Researcher: The target is an Htaa domain-containing protein: MATSTLIWPIKRSFTTYVERMDDGQIDLTGGAIRQADNFLFPSAGDGRFAGSVTFSGHYGMLFLQITEIEIGASDRGMLLTVEDEDFTGGRRTLLDLQQPVDLFDGRSYPSPQLTTEGSELFFENYPAGSVFDPVRIRNE

The starting design is a 74-residue minibinder: SKEEEIEELEEMIRFAENFLSSIEAKYEKAKEEMKNSSDKEYYKLVLKRYERAIPEIEKNLEKLKEMKKELESQ

Structure prediction before any mutation:
């Protein structure tokens, strides 16, 4: 049975910004790990991925969590969604993944675009349509 | 590459500028809300947090701009 990993830097300029803050923190929980610039989220089956990455800084004024990632097809295309208890229905659509590229060991979405709902998660600092870093699914 | 590093700094600068503007707007909104609130002590705490954070965000923004300027001069 193949084991999948979601491999994603999220957005390097954002993660670097958080890391440069005096009180900036990037916390990984639930099985998420970091290798170089990538965050790795293990599969939880059925297009779901375990783990959480939490960004914080600026005396708590910046706080953002990427957690319970799910990739799935929809009427809006292939989407990446996250759990967000403050969003209607508990799940926020974060990315429109756009067109995939097949790889020998999985799939890549090289130009995922931030949705309107996703822009709200990033304090509207990135407009909807902003291209985020590539999302890769690696099958083991 | 040097060009990629400059682009990353530019993105960070834009993020910081937008974030600062957003925080300043929330600060002003909290000041207005305090005027009509029966819970003045709550708003005093909220305002104090913004007043602490804003100068720190401004300092980070200036640091990023200096880093970009230095990189461009190399």
């Amino acid at each position: 049975m193949a084991t999948s990993t979601l491999i994603w830097p999220i957005k390097r300029s954002f993660t670097t910004y958080v890391e440069r803050m005096d009180d900036g923190q990037i916390d990984l929980t639930g099985g998420a790990i970091r290798q170089a610039d990538n965050f790795l989220f293990p599969s939880a089956g059925d297009g779901r991925f375990a783990g959480s990455v939490t960004f914080s800084g600026h005396y708590g004024m910046l706080f953002l969590q990427i957690t319970e990632i799910e990739i799935g097809a929809s009427d809006r295309g292939m989407l990446l969604t996250v759990e967000d208890e403050d969003f209607t229905g508990g799940r926020r659509t974060l990315l429109d993944l756009q067109q995939p590229v097949d790889l020998f060991d999985g799939r890549s979405y090289p130009s995922p675009q931030l949705t309107t709902e996703g822009s709200e998660l990033f304090f509207e600092n990135y407009p909807a349509g902003s291209v985020f870093d590539p999302v890769r699914i690696r099958n083991e | 590459s040097k060009e990629e590093e400059i682009e990353e700094l530019e993105e960070m600068i834009r993020f910081a500028e937008n974030f600062l503007s957003s925080i300043e707007a929330k600060y002003e909104k909290a000041k207005e809300e305090m005027k009509n609130s029966s819970d003045k002590e709550y708003y005093k705490l909220v305002l104090k947090r913004y007043e602490r954070a804003i100068p720190e965000i401004e300092k980070n923004l200036e640091k990023l701009k200096e880093m970009k300027k230095e990189l461009e001069s190399q």

Where do they meet?

Modeller: Binder helix 1 lies against target S13, F14, T16 and Y17, and reaches M61, L62, F123, N125 and Y126. Binder helix 2 meets target Y17, R20 and the loop carrying H58 and Y59, near the target's acidic D22 and D23. All structures and binding changes here are computed predictions, not measurements.

Researcher: Binder F15 nestles among target F14, Y17, L62, N125 and Y126, while binder R49 hydrogen-bonds to target Y59's backbone. With F15A/R49Y, which way would binding move?

Modeller: Sharply downward, the prediction says. No reliable bound arrangement emerges. Removing the phenyl ring probably empties a hydrophobic pocket, though R49Y may contribute.

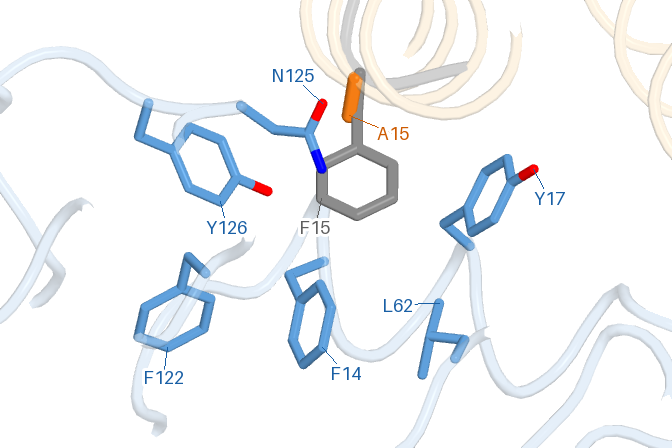
F15A is overlaid on the earlier pose near target F14, Y17 and Y126, with the old side chain gray, the new orange and target residues blue. Each close-up shows one of several predicted models, with close polar atoms joined by dashes; the text follows the consensus of the predictions, so the two can differ.

Researcher: In binder helix 2, E56 touches target Y59 near D22, and N60 grazes target M21 and H58. Should I worry about E56D/N60H?

Modeller: No, predicted binding improves, making this the best design so far and the base for further mutations. Binder H60 packs against target Y17, R20, M21 and H58, plausibly filling a gap. Binder D56 hydrogen-bonds to target H58, though still near like charges, and binder K59 gains a salt bridge to target D22. Either mutation could be responsible.

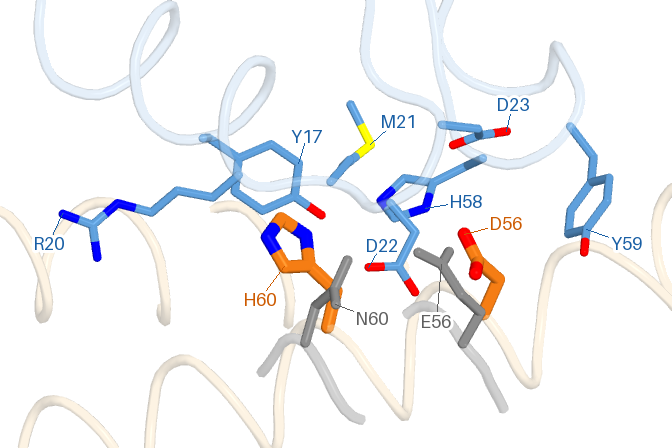
E56D/N60H is shown with target Y17, R20, M21, D22 and H58.

Researcher: Binder E8 and K63 now pair with target R12 and D22 respectively. Next to the F15 pocket, binder F19 contacts target H58, M61, L62 and F123. Does E8Q/F15E/F19W/K63L favour or disfavour binding?

Modeller: It strongly disfavours predicted binding, leaving no dependable pose. Burying a charge at position 15 is a plausible cause, alongside crowding at 19.

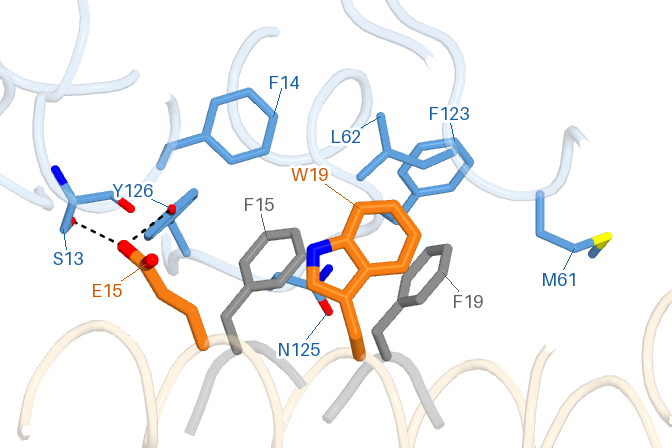
F19W and F15E appear with target F14, M61, L62 and F123.

Researcher: Binder Y50, L64 and M67 touch target M61, Y17 and R20 respectively. What's the likely effect of F15W/Y50I/L64F/M67I?

Modeller: A predicted loss in binding. Binder W15 keeps the pocket contacts and adds target F123, but binder F19, R49 and K63 lose polar links. The larger ring may shift how the helices sit.

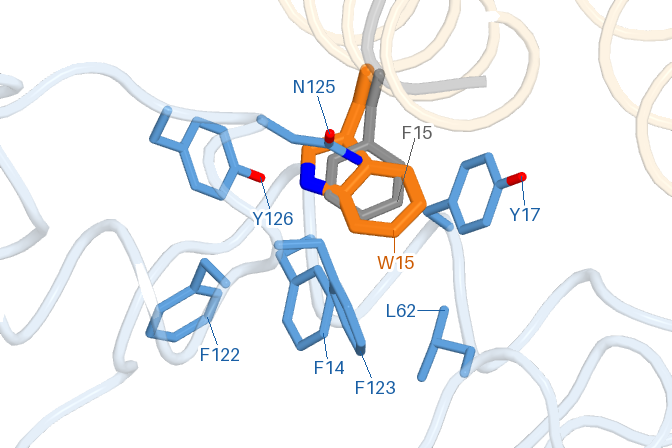
F15W is shown among target F14, Y17, L62, F123 and Y126.

Researcher: True or false: F15K/L64N, replacing two binder residues that touch target Y17, would favour binding.

Modeller: False; predicted binding falls steeply, and the binder cannot be placed with confidence. Charged and polar groups probably suit this hydrophobic patch poorly.

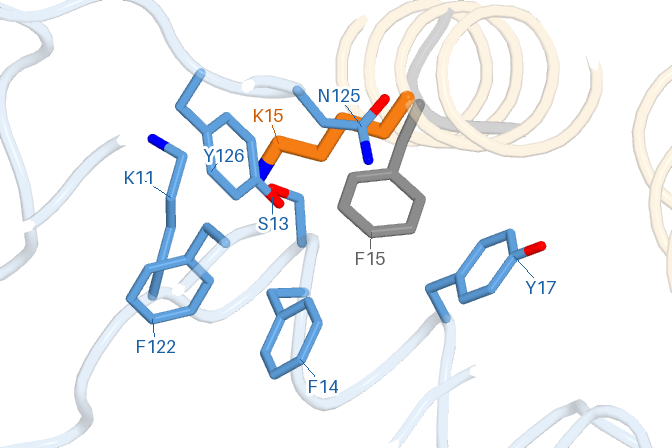
F15K is overlaid on the earlier pose near target F14, Y17 and Y126.

Researcher: Binder M12 touches target S13, T16 and Y17, and binder A16 also meets that tyrosine. Suppose M12E/A16K/F19P/K59V replaces both, along with F19's packed ring and K59's salt bridge. Where does binding go?

Modeller: Far downward in the prediction, with no convincing pose. Proline may disrupt helix 1, and the new charges may sit badly against target Y17.

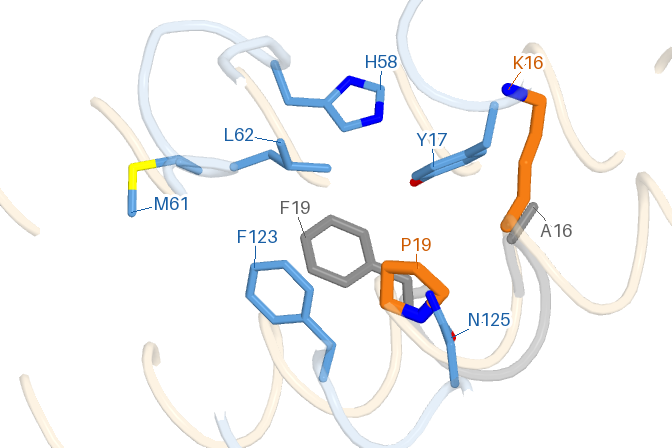
F19P and A16K appear with target Y17, H58, M61 and F123.

Researcher: Binder E8 contacts target R12 and S13, and binder A16 faces target Y17. Should E8D/A16L worry me?

Modeller: Yes, binding is predicted to worsen greatly, and no trustworthy complex emerges. Leucine may not fit where alanine does, although the shorter aspartate could also matter.

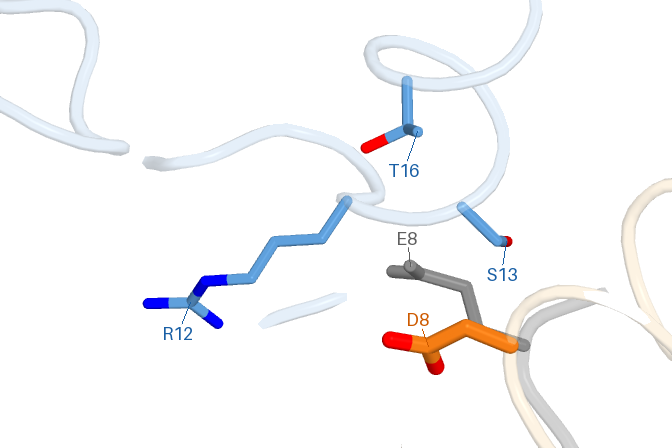
E8D is shown beside target R12, S13 and T16.

Researcher: Comment on F15I/F19T/D56M/M67Q, which replaces both of the binder's packed phenyl rings, its hydrogen bond partner for target H58 and its methionine against target R20.

Modeller: It heavily disfavours predicted binding, and the binder's placement becomes uncertain. Losing both rings probably hollows out the centre of the interface.

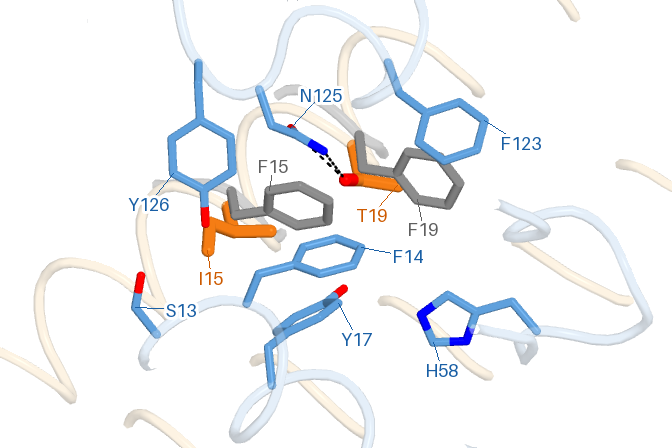
F15I and F19T appear with target F14, Y17, H58, F123 and Y126.

Researcher: What should I expect from E8F/L64M, which replaces the binder's salt bridge partner for target R12 and a leucine against target Y17?

Modeller: No real change in predicted binding. Binder F8 rests against target R12, S13 and T16, and binder M64 retains the tyrosine contact, while binder M67 leaves target R20. New packing may offset the lost charge pair. Ties are not carried forward.

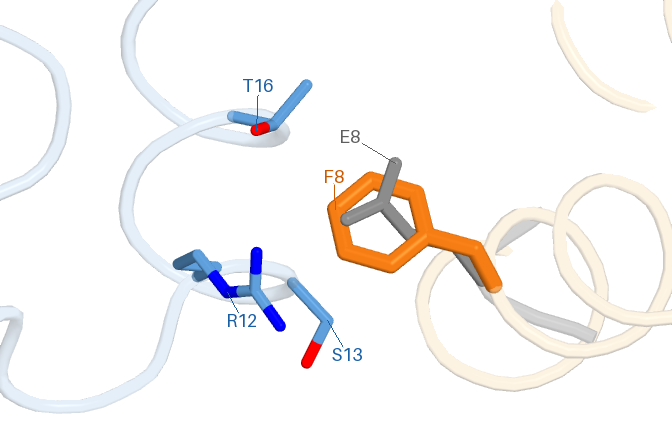
E8F is shown beside target R12, S13 and T16.

Researcher: Binder N18 brushes target N125; binder R49, R52 and A53 all meet target Y59, and A53 also touches target M61. True or false: N18L/R49V/R52K/A53I would favour binding.

Modeller: False; computed binding stays about level. Binder L18 leans on target N125, while binder K52 and I53 keep their neighbours and V49 loses contact. Extra packing may balance the lost polar links.

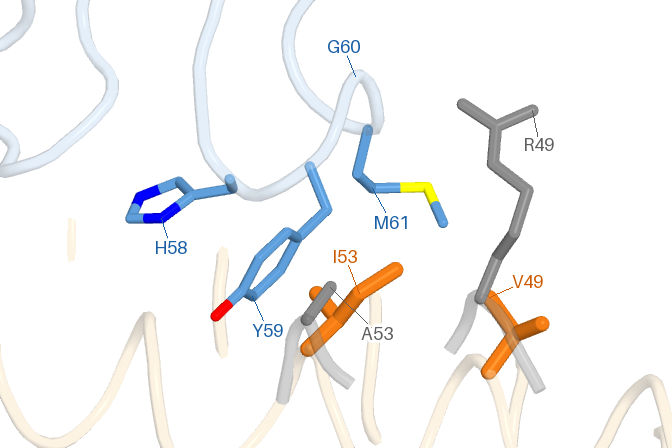
A53I and R49V appear with target H58, Y59, G60 and M61.

Researcher: Binder E11 hydrogen-bonds to target S13, and binder E8, K59 and L64 engage target R12, D22 and Y17 respectively. If the best design so far acquires E8Q/E11Q/K59R/L64T, where would binding move?

Modeller: Probably nowhere; the prediction stays flat. Both glutamines hydrogen-bond to target S13, binder R59 keeps the salt bridge, and T64 loses contact. Position 64 therefore seems secondary.

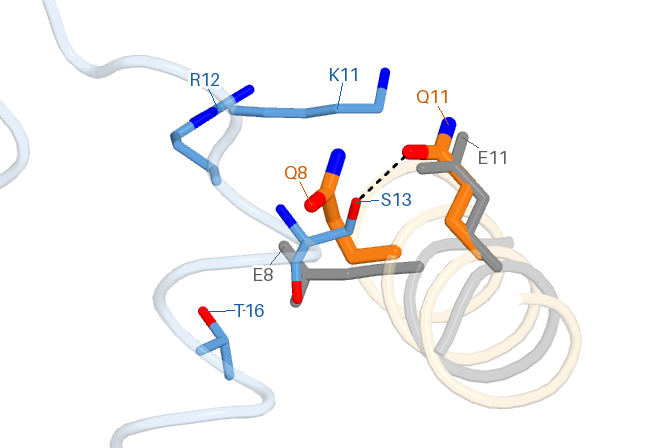
E8Q and E11Q are shown near target K11, R12, S13 and T16.

Researcher: E8F/R52Q/I57F/K63A removes the salt bridges to target R12 and D22, and alters binder R52 against target Y59 and binder I57 against target H58. Might that wreck binding?

Modeller: No, it is predicted to leave binding much as it is. Binder F8 again covers target R12, S13 and T16, binder F57 adds target M61, and binder E11 pairs with target K11. These gains may compensate as binder Q52 and A63 lose most or all contact.

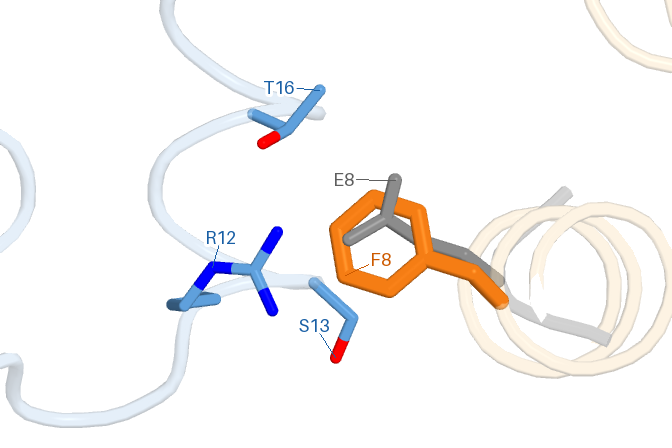
E8F appears against target R12, S13 and T16.

Researcher: Binder A16 sits against target Y17, and binder R52 against target Y59. Does A16I/R52A favour or disfavour binding?

Modeller: It disfavours modelled binding by a wide margin. Both residues keep their partners, but binder F19 loses its backbone hydrogen bond to target N125. Bulk at 16 may push helix 1 away, which would also fit the lysine and leucine variants.

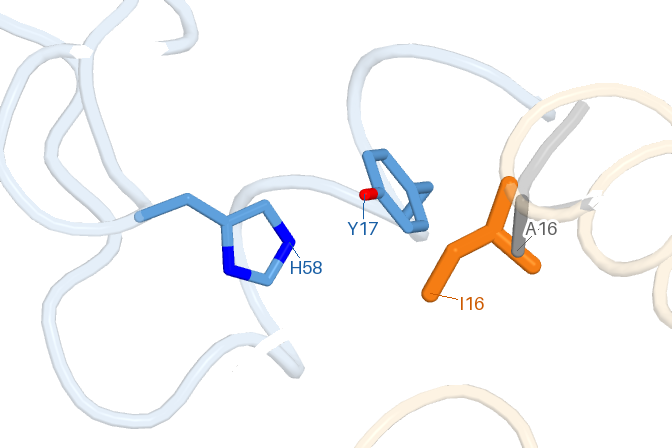
A16I is shown with target Y17 and H58.

Researcher: What's the likely effect of E8H/F19W/R52K/D56E? The old binder residues meet target R12, the patch around M61, Y59 and H58, respectively.

Modeller: A large predicted loss. Binder W19 keeps its packing but loses the bond to target N125, and binder F15 leaves target L62. Binder H8 makes only glancing contact, while K52 and E56 stay against target Y59. Tryptophan may be too large here, though no variant isolates it.

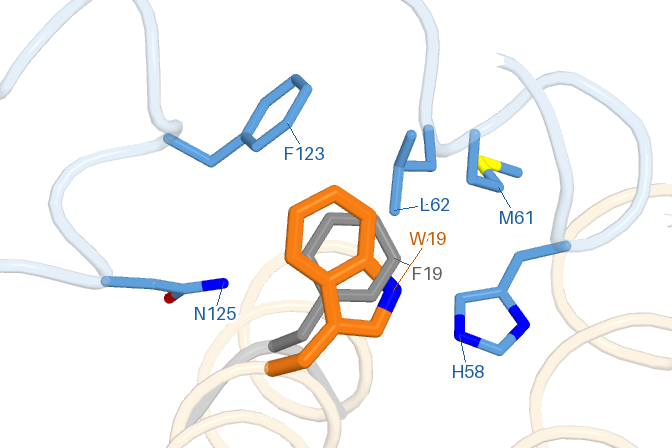
F19W is shown among target H58, M61, L62, F123 and N125.

Researcher: Binder L9 skims target R20, binder F19 lies against target M61, and binder H60 and L64 share target Y17. True or false: L9F/F19Y/H60Q/L64A would favour binding.

Modeller: False; binding is expected to weaken. Binder F9 packs against target R20, and binder Y19 hydrogen-bonds to the backbone of target M61 and L62, but gives up target F123 and the N125 bond. Binder Q60 loses target H58, and binder A64 loses target Y17. The new contacts apparently cannot replace that packing.

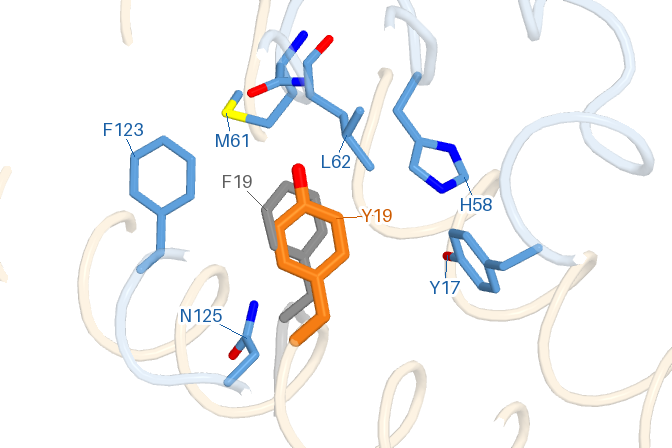
F19Y appears with target H58, M61, L62, F123 and N125.

Researcher: Binder E8 and M12 both touch target S13, binder F15 fills its pocket, and binder M67 meets target R20. Which direction does E8Y/M12I/F15T/M67Y take binding?

Modeller: Downward, as modelled. Binder T15 retains packing only with target Y17, but hydrogen-bonds to target Y126. Binder I12 and Y67 keep their partners, while Y8, N18, S22 and H60 gain hydrogen bonds, which may cushion the loss of the ring.

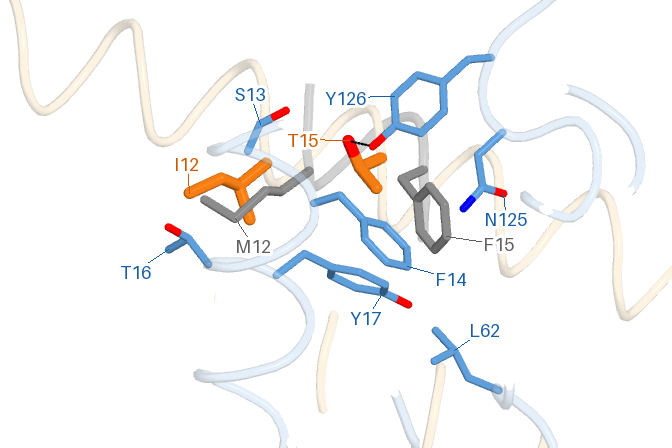
F15T and M12I are shown with target S13, F14, T16, Y17 and Y126.

Researcher: Binder E8 pairs with target R12, binder M12 covers target S13, T16 and Y17, and binder D56 bonds to target H58 near D22 and D23. Binder E33 has no lasting contact. Should I worry about E8S/M12Q/E33Q/D56E?

Modeller: No, it is predicted to enhance binding, and becomes the best design so far. Binder Q12 keeps target T16 and Y17 and hydrogen-bonds to R20. Binder E56 adds packing against target H58 and escapes D22, though not D23. Binder S8 and Q33 make little or no contact. The new bond and reduced repulsion may help, but D56E also appears in a much poorer variant, so no single mutation earns the credit.

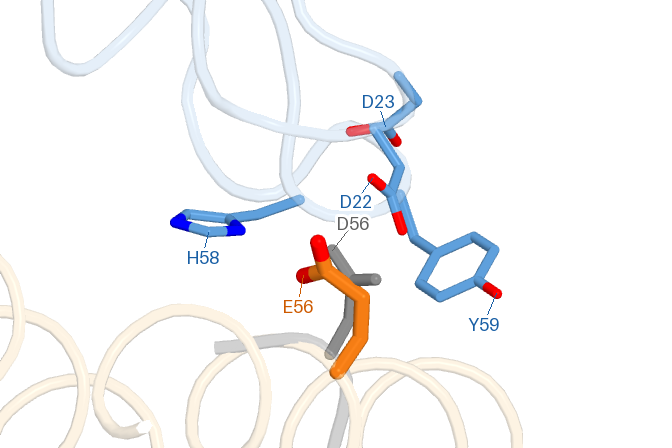
D56E is shown near target D22, D23, H58 and Y59.

Researcher: Binder N18 lightly touches target N125, and binder Y50 rests on target M61. Comment on whether N18G/Y50H favours or disfavours binding.

Modeller: It does neither in the prediction. Both contacts persist, and binder F15 adds target F123 and a backbone hydrogen bond to target N125. Neither old side chain seems essential.

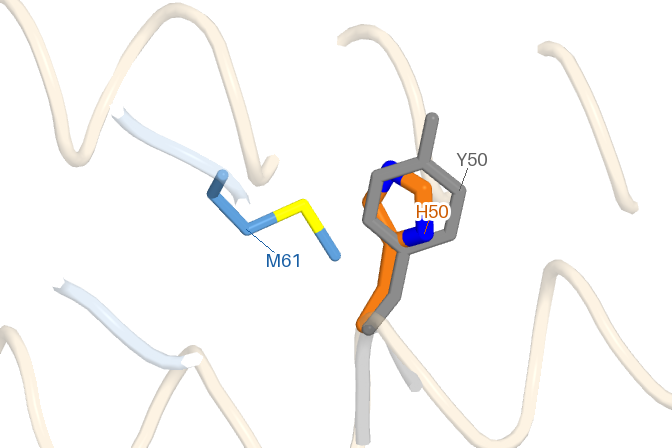
Y50H appears beside target M61.

Researcher: Which design is best overall?

Modeller: The one carrying E8S/M12Q/E33Q/N60H, with position 56 back at glutamate. It is predicted to bind far better than the start, with a confidently modelled interface: SKEEEIESLEEQIRFAENFLSSIEAKYEKAKEQMKNSSDKEYYKLVLKRYERAIPEIEKHLEKLKEMKKELESQ

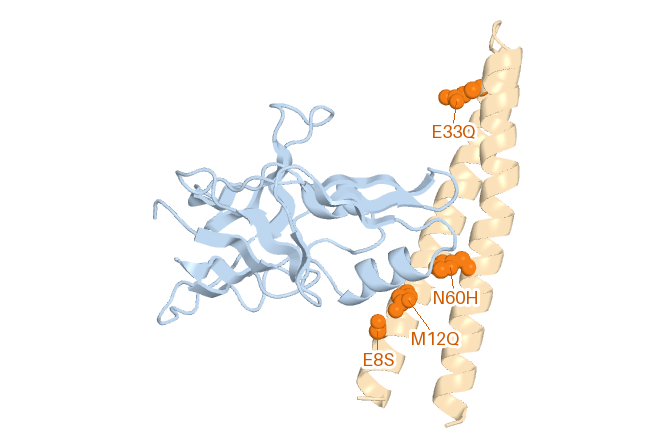
The whole final complex shows the target pale blue, the binder pale orange and side chains that differ from the start as orange spheres.

Researcher: What does this target want from a binder?

Modeller: The predictions favour phenylalanines at binder positions 15 and 19, filling the hydrophobic surface around target F14, Y17, L62, F123 and Y126, with a small alanine at 16. Around that core, they favour binder H60 between target Y17 and H58, binder Q12 bonding to target R20, and an acidic residue at 56 bonding to target H58, though these were only assessed in combinations. Binder positions 8, 18, 49, 50, 52 and 64 tolerate some change. The things to avoid are bulk at 16 and charged, smaller or larger replacements for either phenylalanine.